Engineer: The target is dynein light chain from Guillardia theta: MNYPLVRVRGEQRACYGSDLSAYKHTDMKEEMRAEAVEVIVSSVEKFQNKYDLAAKVVKETMDKKFAPNWHCIIGQGFGFEVMCERNSLLYMFLNGNLAILLFKF

The starting nanobody, numbered sequentially along its chain, is: QVQLVESGGGLVQAGGSLRLSCGASGTGGKIQLMGWYRQASGKQRELVASIGSSGSTDYADSVKGRFTISRDNAKNTVYLQMNSLKPEDTAVYYCKASESLDLVVNSYWGQGTQVTVSS

Predicted starting complex, target first:
Amino acid sequence: MNYPLVRVRGEQRACYGSDLSAYKHTDMKEEMRAEAVEVIVSSVEKFQNKYDLAAKVVKETMDKKFAPNWHCIIGQGFGFEVMCERNSLLYMFLNGNLAILLFKF
Amino acid sequence: QVQLVESGGGLVQAGGSLRLSCGASGTGGKIQLMGWYRQASGKQRELVASIGSSGSTDYADSVKGRFTISRDNAKNTVYLQMNSLKPEDTAVYYCKASESLDLVVNSYWGQGTQVTVSS
Repeated sequence: MNYPLVRVRGEQRACYGSDLSAYKHTDMKEEMRAEAVEVIVSSVEKFQNKYDLAAKVVKETMDKKFAPNWHCIIGQGFGFEVMCERNSLLYMFLNGNLAILLFKF
Repeated sequence: QVQLVESGGGLVQAGGSLRLSCGASGTGGKIQLMGWYRQASGKQRELVASIGSSGSTDYADSVKGRFTISRDNAKNTVYLQMNSLKPEDTAVYYCKASESLDLVVNSYWGQGTQVTVSS
């Protein structure tokens, strides 16, 4: 069964003093969302400022739990536009300015 | 706002045991991750053990086999059973909790509890 692909766009706008929570969103179903958030929080905590290692572990864990192909981006001050499987995108914030984008494609 | 209260620290002889407890109150969202960190004098704070709401655990290599983390989700309380304590385990132990509310996760820290292991 093929999942439809969707286009998703977003950005982190730091220069206006905007509430960063206004840019967070997900189309994941609740069970997947809860698992993804826990994986992200645990991985970022474990690897601290080594965001490439945290992102690698997040991607690998999601590939194992929910089948390939996941992609994870962690950082501050980025915009994005991606195509992804429906119900697979999560864009969240950790401790203020740290943004995490996770999706399947 | 989440507040964390630690207990169970103290002075103990090498080879002994202690059990640390930390309760979270004032929660508005889900506590995703709870854990224990420690900071020895003159050193950087390090992760000792963490436990997710699903029960998944992670341990520092230096404590594997000696320390056990556990969690009571109904009470938002985390425990650290510390066995076979060594002088190297001497540190201030800090409880940490990560709360998720609507895709925003924030971390909160306890005040710390001293653990001193004498030879």

Analyst: Every structure and every gain, loss or tie here is computed rather than measured.

Engineer: Could Lys96Val in CDR3 give the binder a tighter hold on the target?

Analyst: No, the predicted hold is far looser. Lys96 packs against target Glu45 and forms a salt bridge with it, and with valine no reliable pose emerges. A short, uncharged side chain probably suits this acidic neighbour poorly. The starting design remains the template.

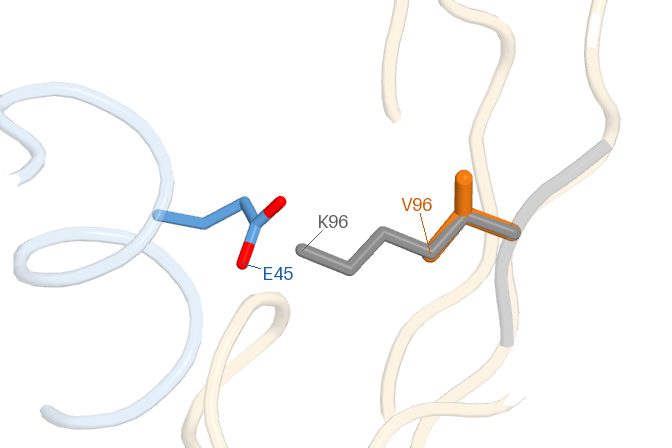
Lys96Val is laid onto the earlier pose near target Glu45, with the old side chain gray, the new one orange and target residues blue. These views use one predicted model apiece and draw its polar contacts as dashes; some don't hold up in repeat predictions, and the text doesn't count them.

Engineer: Does Ser53Asp in CDR2 sacrifice binding strength?

Analyst: No, predicted strength is preserved. Aspartate loses serine's side-chain hydrogen bond to target Glu38 but keeps the backbone one, suggesting that the side-chain bond is dispensable. The template keeps serine.

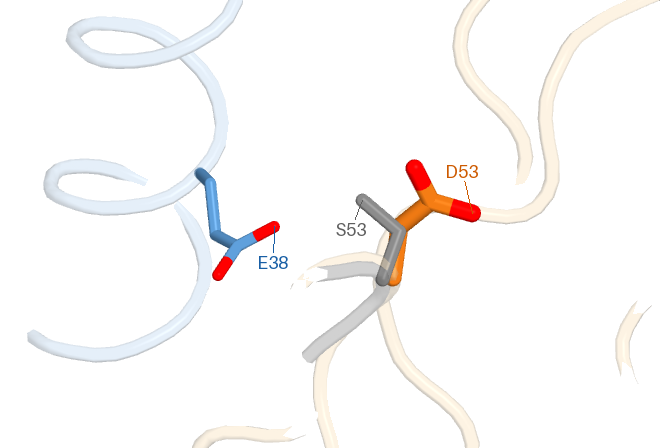
Ser53Asp is shown beside target Glu38.

Engineer: What is the expected effect of Leu33Phe in CDR1 with Leu103Glu and Val105Gln in CDR3?

Analyst: They are expected to diminish binding greatly. In the template, Leu33 touches target Val41 and Glu45. Leu103 nestles among target Lys24, His25, Thr26, Arg33 and Leu90, while Val105 meets target Val41, Met92 and Leu94. The variant cannot be placed with confidence. Polar groups may spoil this packing, but no single change can be blamed, and none is kept.

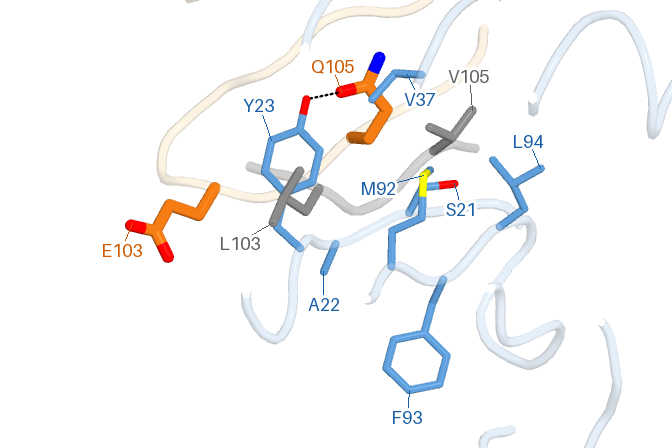
Val105Gln and Leu103Glu appear with target residues including Val37, Met92, Phe93 and Leu94.

Engineer: Could Gly52Asp in CDR2 tighten the hold?

Analyst: No, the modelled hold stays similar. Glycine only grazes target Glu38. Aspartate packs against it but brings like charges together, and binder Ser54 loses its hydrogen bond to that glutamate. These effects may cancel, and glycine stays.

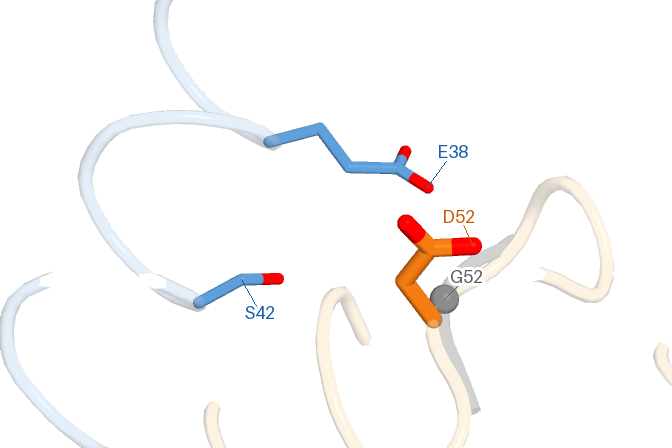
Gly52Asp is shown with target Glu38 and Ser42.

Engineer: Do Ser53Thr and Ser54Asp in CDR2, with Ser107Gly in CDR3, sacrifice strength?

Analyst: Yes, a great deal of predicted strength is lost. Ser53 and Ser54 hydrogen-bond to target Glu38, and Ser107 to target Asn95. The variant has no dependable pose, so repulsion at Asp54 and extra flexibility at Gly107 are only possible causes. The template stands.

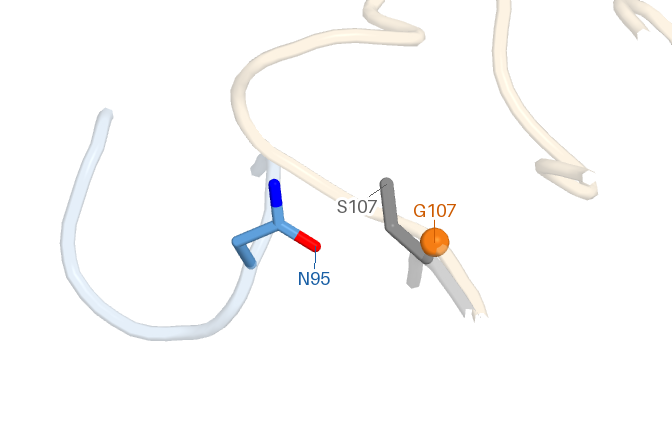
Ser107Gly is laid onto the earlier pose beside target Asn95.

Engineer: What should I expect from Leu103Glu alone?

Analyst: It is expected to diminish binding. Glutamate keeps the backbone pairing with target Phe93 but trades target Arg33 and Leu90 for Tyr91 and Met92. New polar contacts form elsewhere, while binder Leu33 leaves target Glu45 and binder Val105 leaves target Val41. The site seems to prefer a nonpolar side chain, and leucine stays.

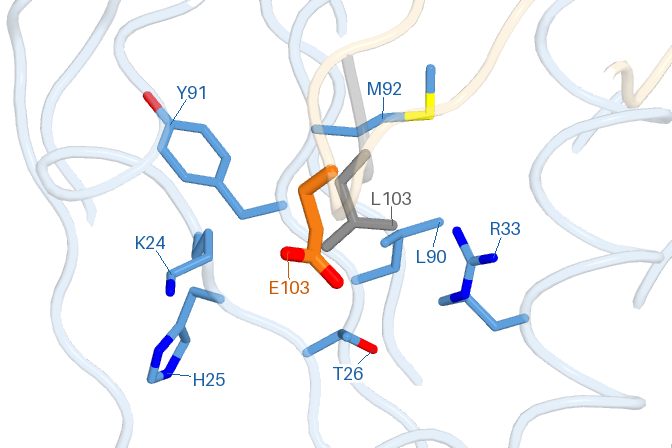
Leu103Glu is shown among target Lys24, His25, Thr26, Arg33, Leu90, Tyr91 and Met92.

Engineer: Could Lys30Trp in CDR1, with Ser53Asn and Ser107Gln, give a tighter hold?

Analyst: No, the computed hold is looser. Lys30 brushes target Ala34, whereas tryptophan finds no lasting partner. Asn53 retains only the backbone bond to target Glu38. Gln107 keeps the bonds to target Asn95 and adds packing there and on target Leu94. These contacts do not clearly explain the loss, and the changes are dropped.

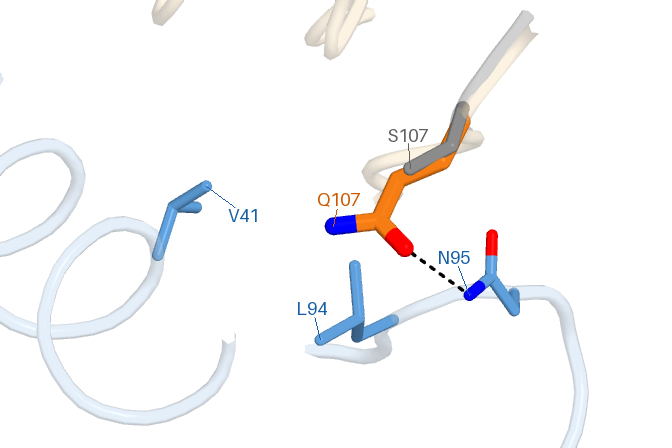
Ser107Gln appears with target Val41, Leu94 and Asn95.

Engineer: Does Gln32Val in CDR1 sacrifice binding strength?

Analyst: No, predicted strength improves. Glutamine rests on target Val37, while valine rests on Val41 of the same helix. Binder Leu33 also gains target Ser42, though binder Asp102 stops packing against target Lys24. A compact nonpolar side chain probably matches this hydrophobic helix face better. This design becomes the template.

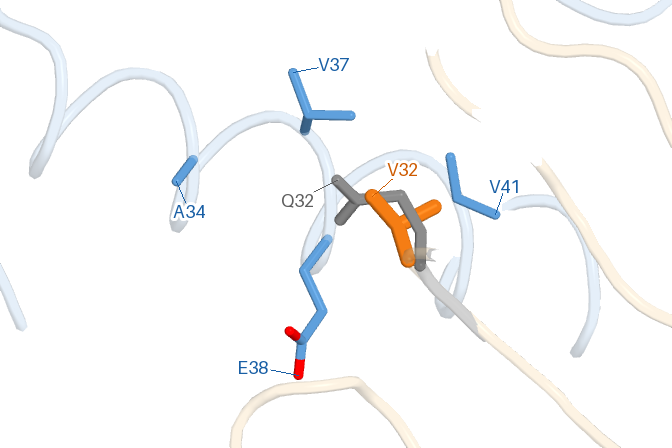
Gln32Val is shown with target Ala34, Val37, Glu38 and Val41.

Engineer: What is the expected effect of Gly52Gln with Ser100Gly and Val105Gly in CDR3?

Analyst: Binding is expected to weaken. Gln52 gains packing on target Glu38 and a hydrogen bond to target Ser42, while position 100 remains only lightly in contact. Gly105 keeps its backbone bonds to target Phe93 and Asn95 but gives up valine's packing on target Val41, Met92 and Leu94. Uncovering that patch is a plausible cause, though it is not isolated. The template is unchanged.

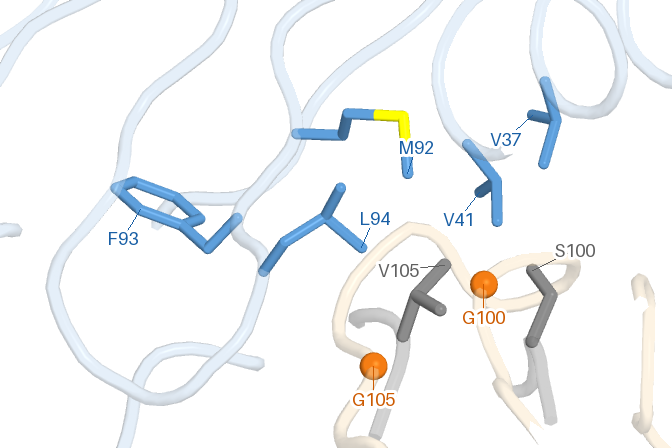
Val105Gly and Ser100Gly appear with target Val37, Val41, Met92, Phe93 and Leu94.

Engineer: Could Leu103Arg tighten the hold?

Analyst: No, the predicted hold is much looser. Leucine fits between the target's Lys24 to Thr26 loop, Arg33, Leu90 and Met92, whereas arginine yields no trustworthy pose. Nearby positive charges may repel it, but glutamate also fares worse, so a preference for hydrophobic packing better fits both results. Leucine stays.

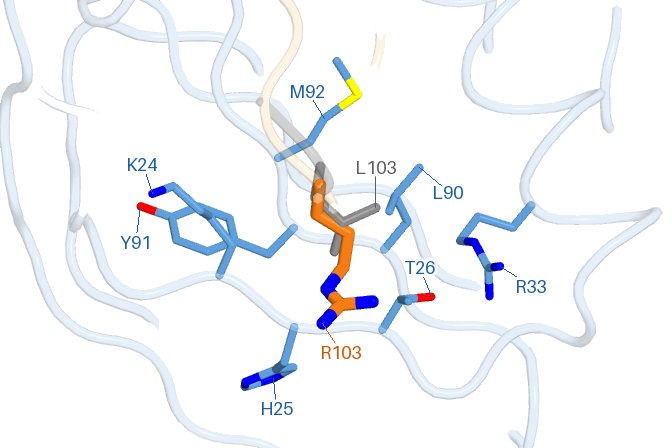
Leu103Arg is shown among target Lys24, His25, Thr26, Arg33, Leu90, Tyr91 and Met92.

Engineer: Does Ser100Asp cost binding strength?

Analyst: No, computed strength improves. Serine hardly reaches target Val37. Aspartate packs against it and forms a salt bridge with target Arg33, and binder Val32 gains contact with target Val37 and Glu38. Complementary charge and closer packing probably both help. Asp100 joins the template.

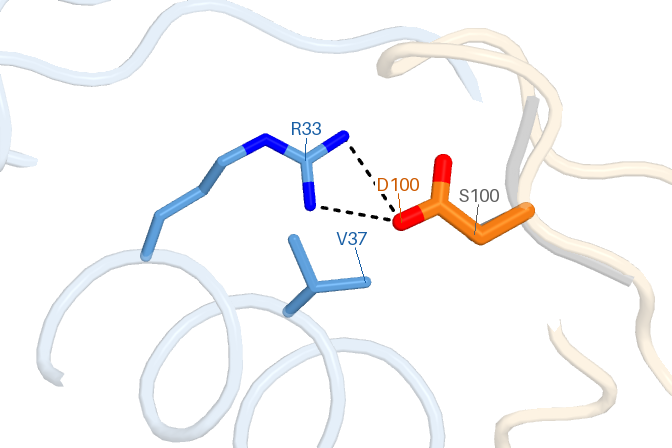
Ser100Asp is shown beside target Arg33 and Val37.

Engineer: In short, how is Asp58Asn in CDR2 expected to affect binding?

Analyst: It is expected to have essentially no effect. Aspartate packs against target Lys46 and forms a salt bridge, while neutral asparagine merely skims it. That bridge apparently contributes little. The template keeps aspartate.

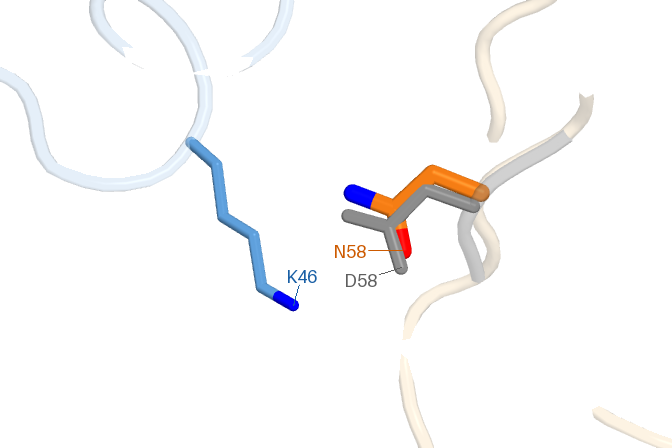
Asp58Asn is shown beside target Lys46.

Engineer: Could Ser53Phe and Asp58Ser, with Ser98Tyr in CDR3, give a tighter hold?

Analyst: Yes, a tighter hold is predicted. Phe53 keeps only the backbone bond to target Glu38, and Ser58 lets go of target Lys46. Where Ser98 scarcely meets target Val41, tyrosine spreads across target Val41, Glu45 and Leu94. Target Glu45 loses its salt bridge to binder Lys96 but gains packing from binder Leu47 and a hydrogen bond from binder Ser50. The tyrosine ring may fill unused space, though its contribution is not isolated. All three changes enter the template.

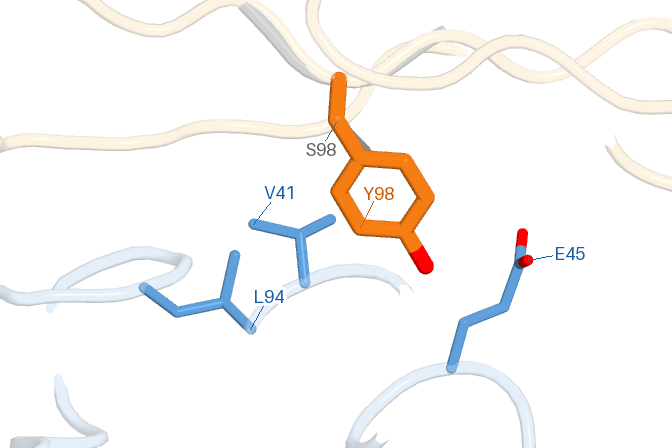
Ser98Tyr appears with target Val41, Glu45 and Leu94.

Engineer: Does Asn106Thr in CDR3 sacrifice strength?

Analyst: No, modelled strength is preserved. Asparagine lightly touches target Asn95 and Gly96, and threonine just Asn95, so the position seems peripheral. The template keeps asparagine.

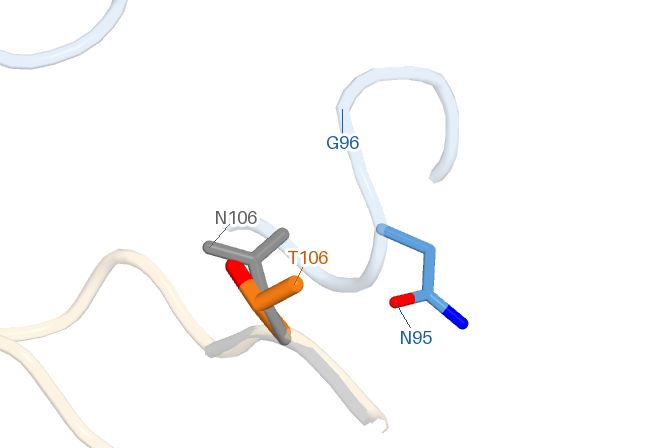
Asn106Thr is shown near target Asn95 and Gly96.

Engineer: What is the expected effect of Gly28Arg in CDR1 with Phe53Tyr and Ser107Pro?

Analyst: Binding is expected to stay about the same. Neither residue at 28 makes a stable contact, and Tyr53 keeps the backbone bond to target Glu38. Proline, lacking both a hydroxyl and a backbone NH, replaces the hydrogen bonds to target Asn95 with packing. Target Glu45 gains polar bonds to binder Lys96 and Tyr98 while losing binder Leu47 and Ser50. These exchanges may balance, and the template stands.

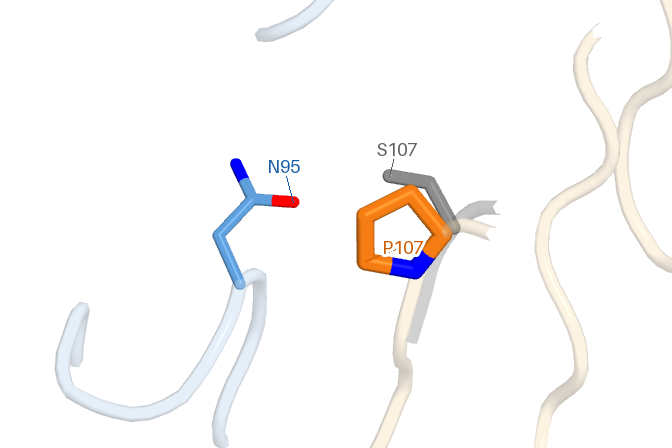
Ser107Pro is shown beside target Asn95.

Engineer: Could Val32Asn, with Asp102Gln and Leu103Glu in CDR3, tighten the hold?

Analyst: No, the predicted hold is looser. Asn32 bonds to the backbone of target Ala34 but abandons target Val37 and Val41. Gln102 replaces salt bridges to target Lys24 and Arg33 with a hydrogen bond to Arg33. Glu103 keeps its backbone pairing but packs only against target His25. Leu103Glu is unfavorable alone in the starting design, while the other changes' shares are unknown. None is kept.

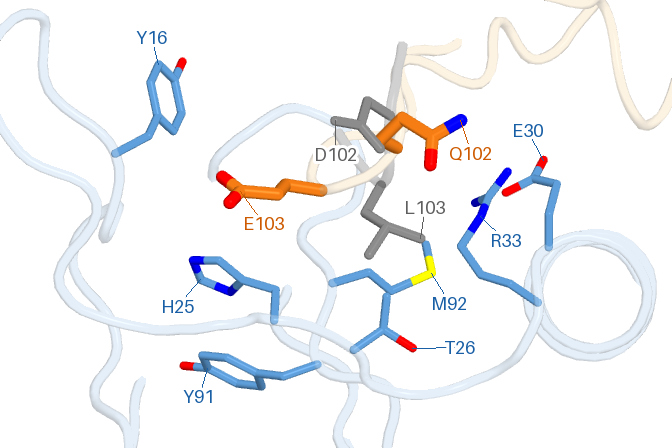
Leu103Glu and Asp102Gln appear with target residues including His25, Thr26, Arg33 and Met92.

Engineer: Which design is best overall?

Analyst: The one carrying Gln32Val, Ser53Phe, Asp58Ser, Ser98Tyr and Ser100Asp. It has a confidently modelled interface and is predicted to bind far better than the start: QVQLVESGGGLVQAGGSLRLSCGASGTGGKIVLMGWYRQASGKQRELVASIGFSGSTSYADSVKGRFTISRDNAKNTVYLQMNSLKPEDTAVYYCKAYEDLDLVVNSYWGQGTQVTVSS

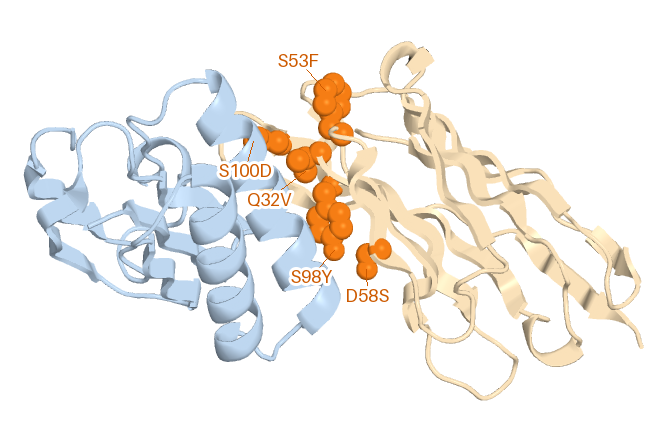
The final complex shows the target in pale blue, the binder in pale orange and the side chains that differ from the start as orange spheres.

Engineer: What does this target want from a binder?

Analyst: The predictions favor a CDR3 whose backbone pairs with target Phe93 and Asn95, with nonpolar side chains at binder Leu103 and Val105. They favor covering the target's Val37, Val41 and Leu94 surface with binder Val32, Leu33 and probably an aromatic at 98.

They also favor acidic residues at binder 100 and probably 102, near target Arg33 and Lys24. In the final model Asp102 holds those salt bridges, while Asp100 packs against target Val37. Target Glu45 takes hydrogen bonds from binder Tyr37 and Ser50, and target Glu38 from binder Ser54 and the backbone at 53.

Binder positions 52, 53, 58 and 106 tolerate some variation. The predictions disfavor either charge at 103 and, less certainly, a polar or missing side chain at 105. They also disfavor valine in place of Lys96, even though that lysine's salt bridge is absent from the final model.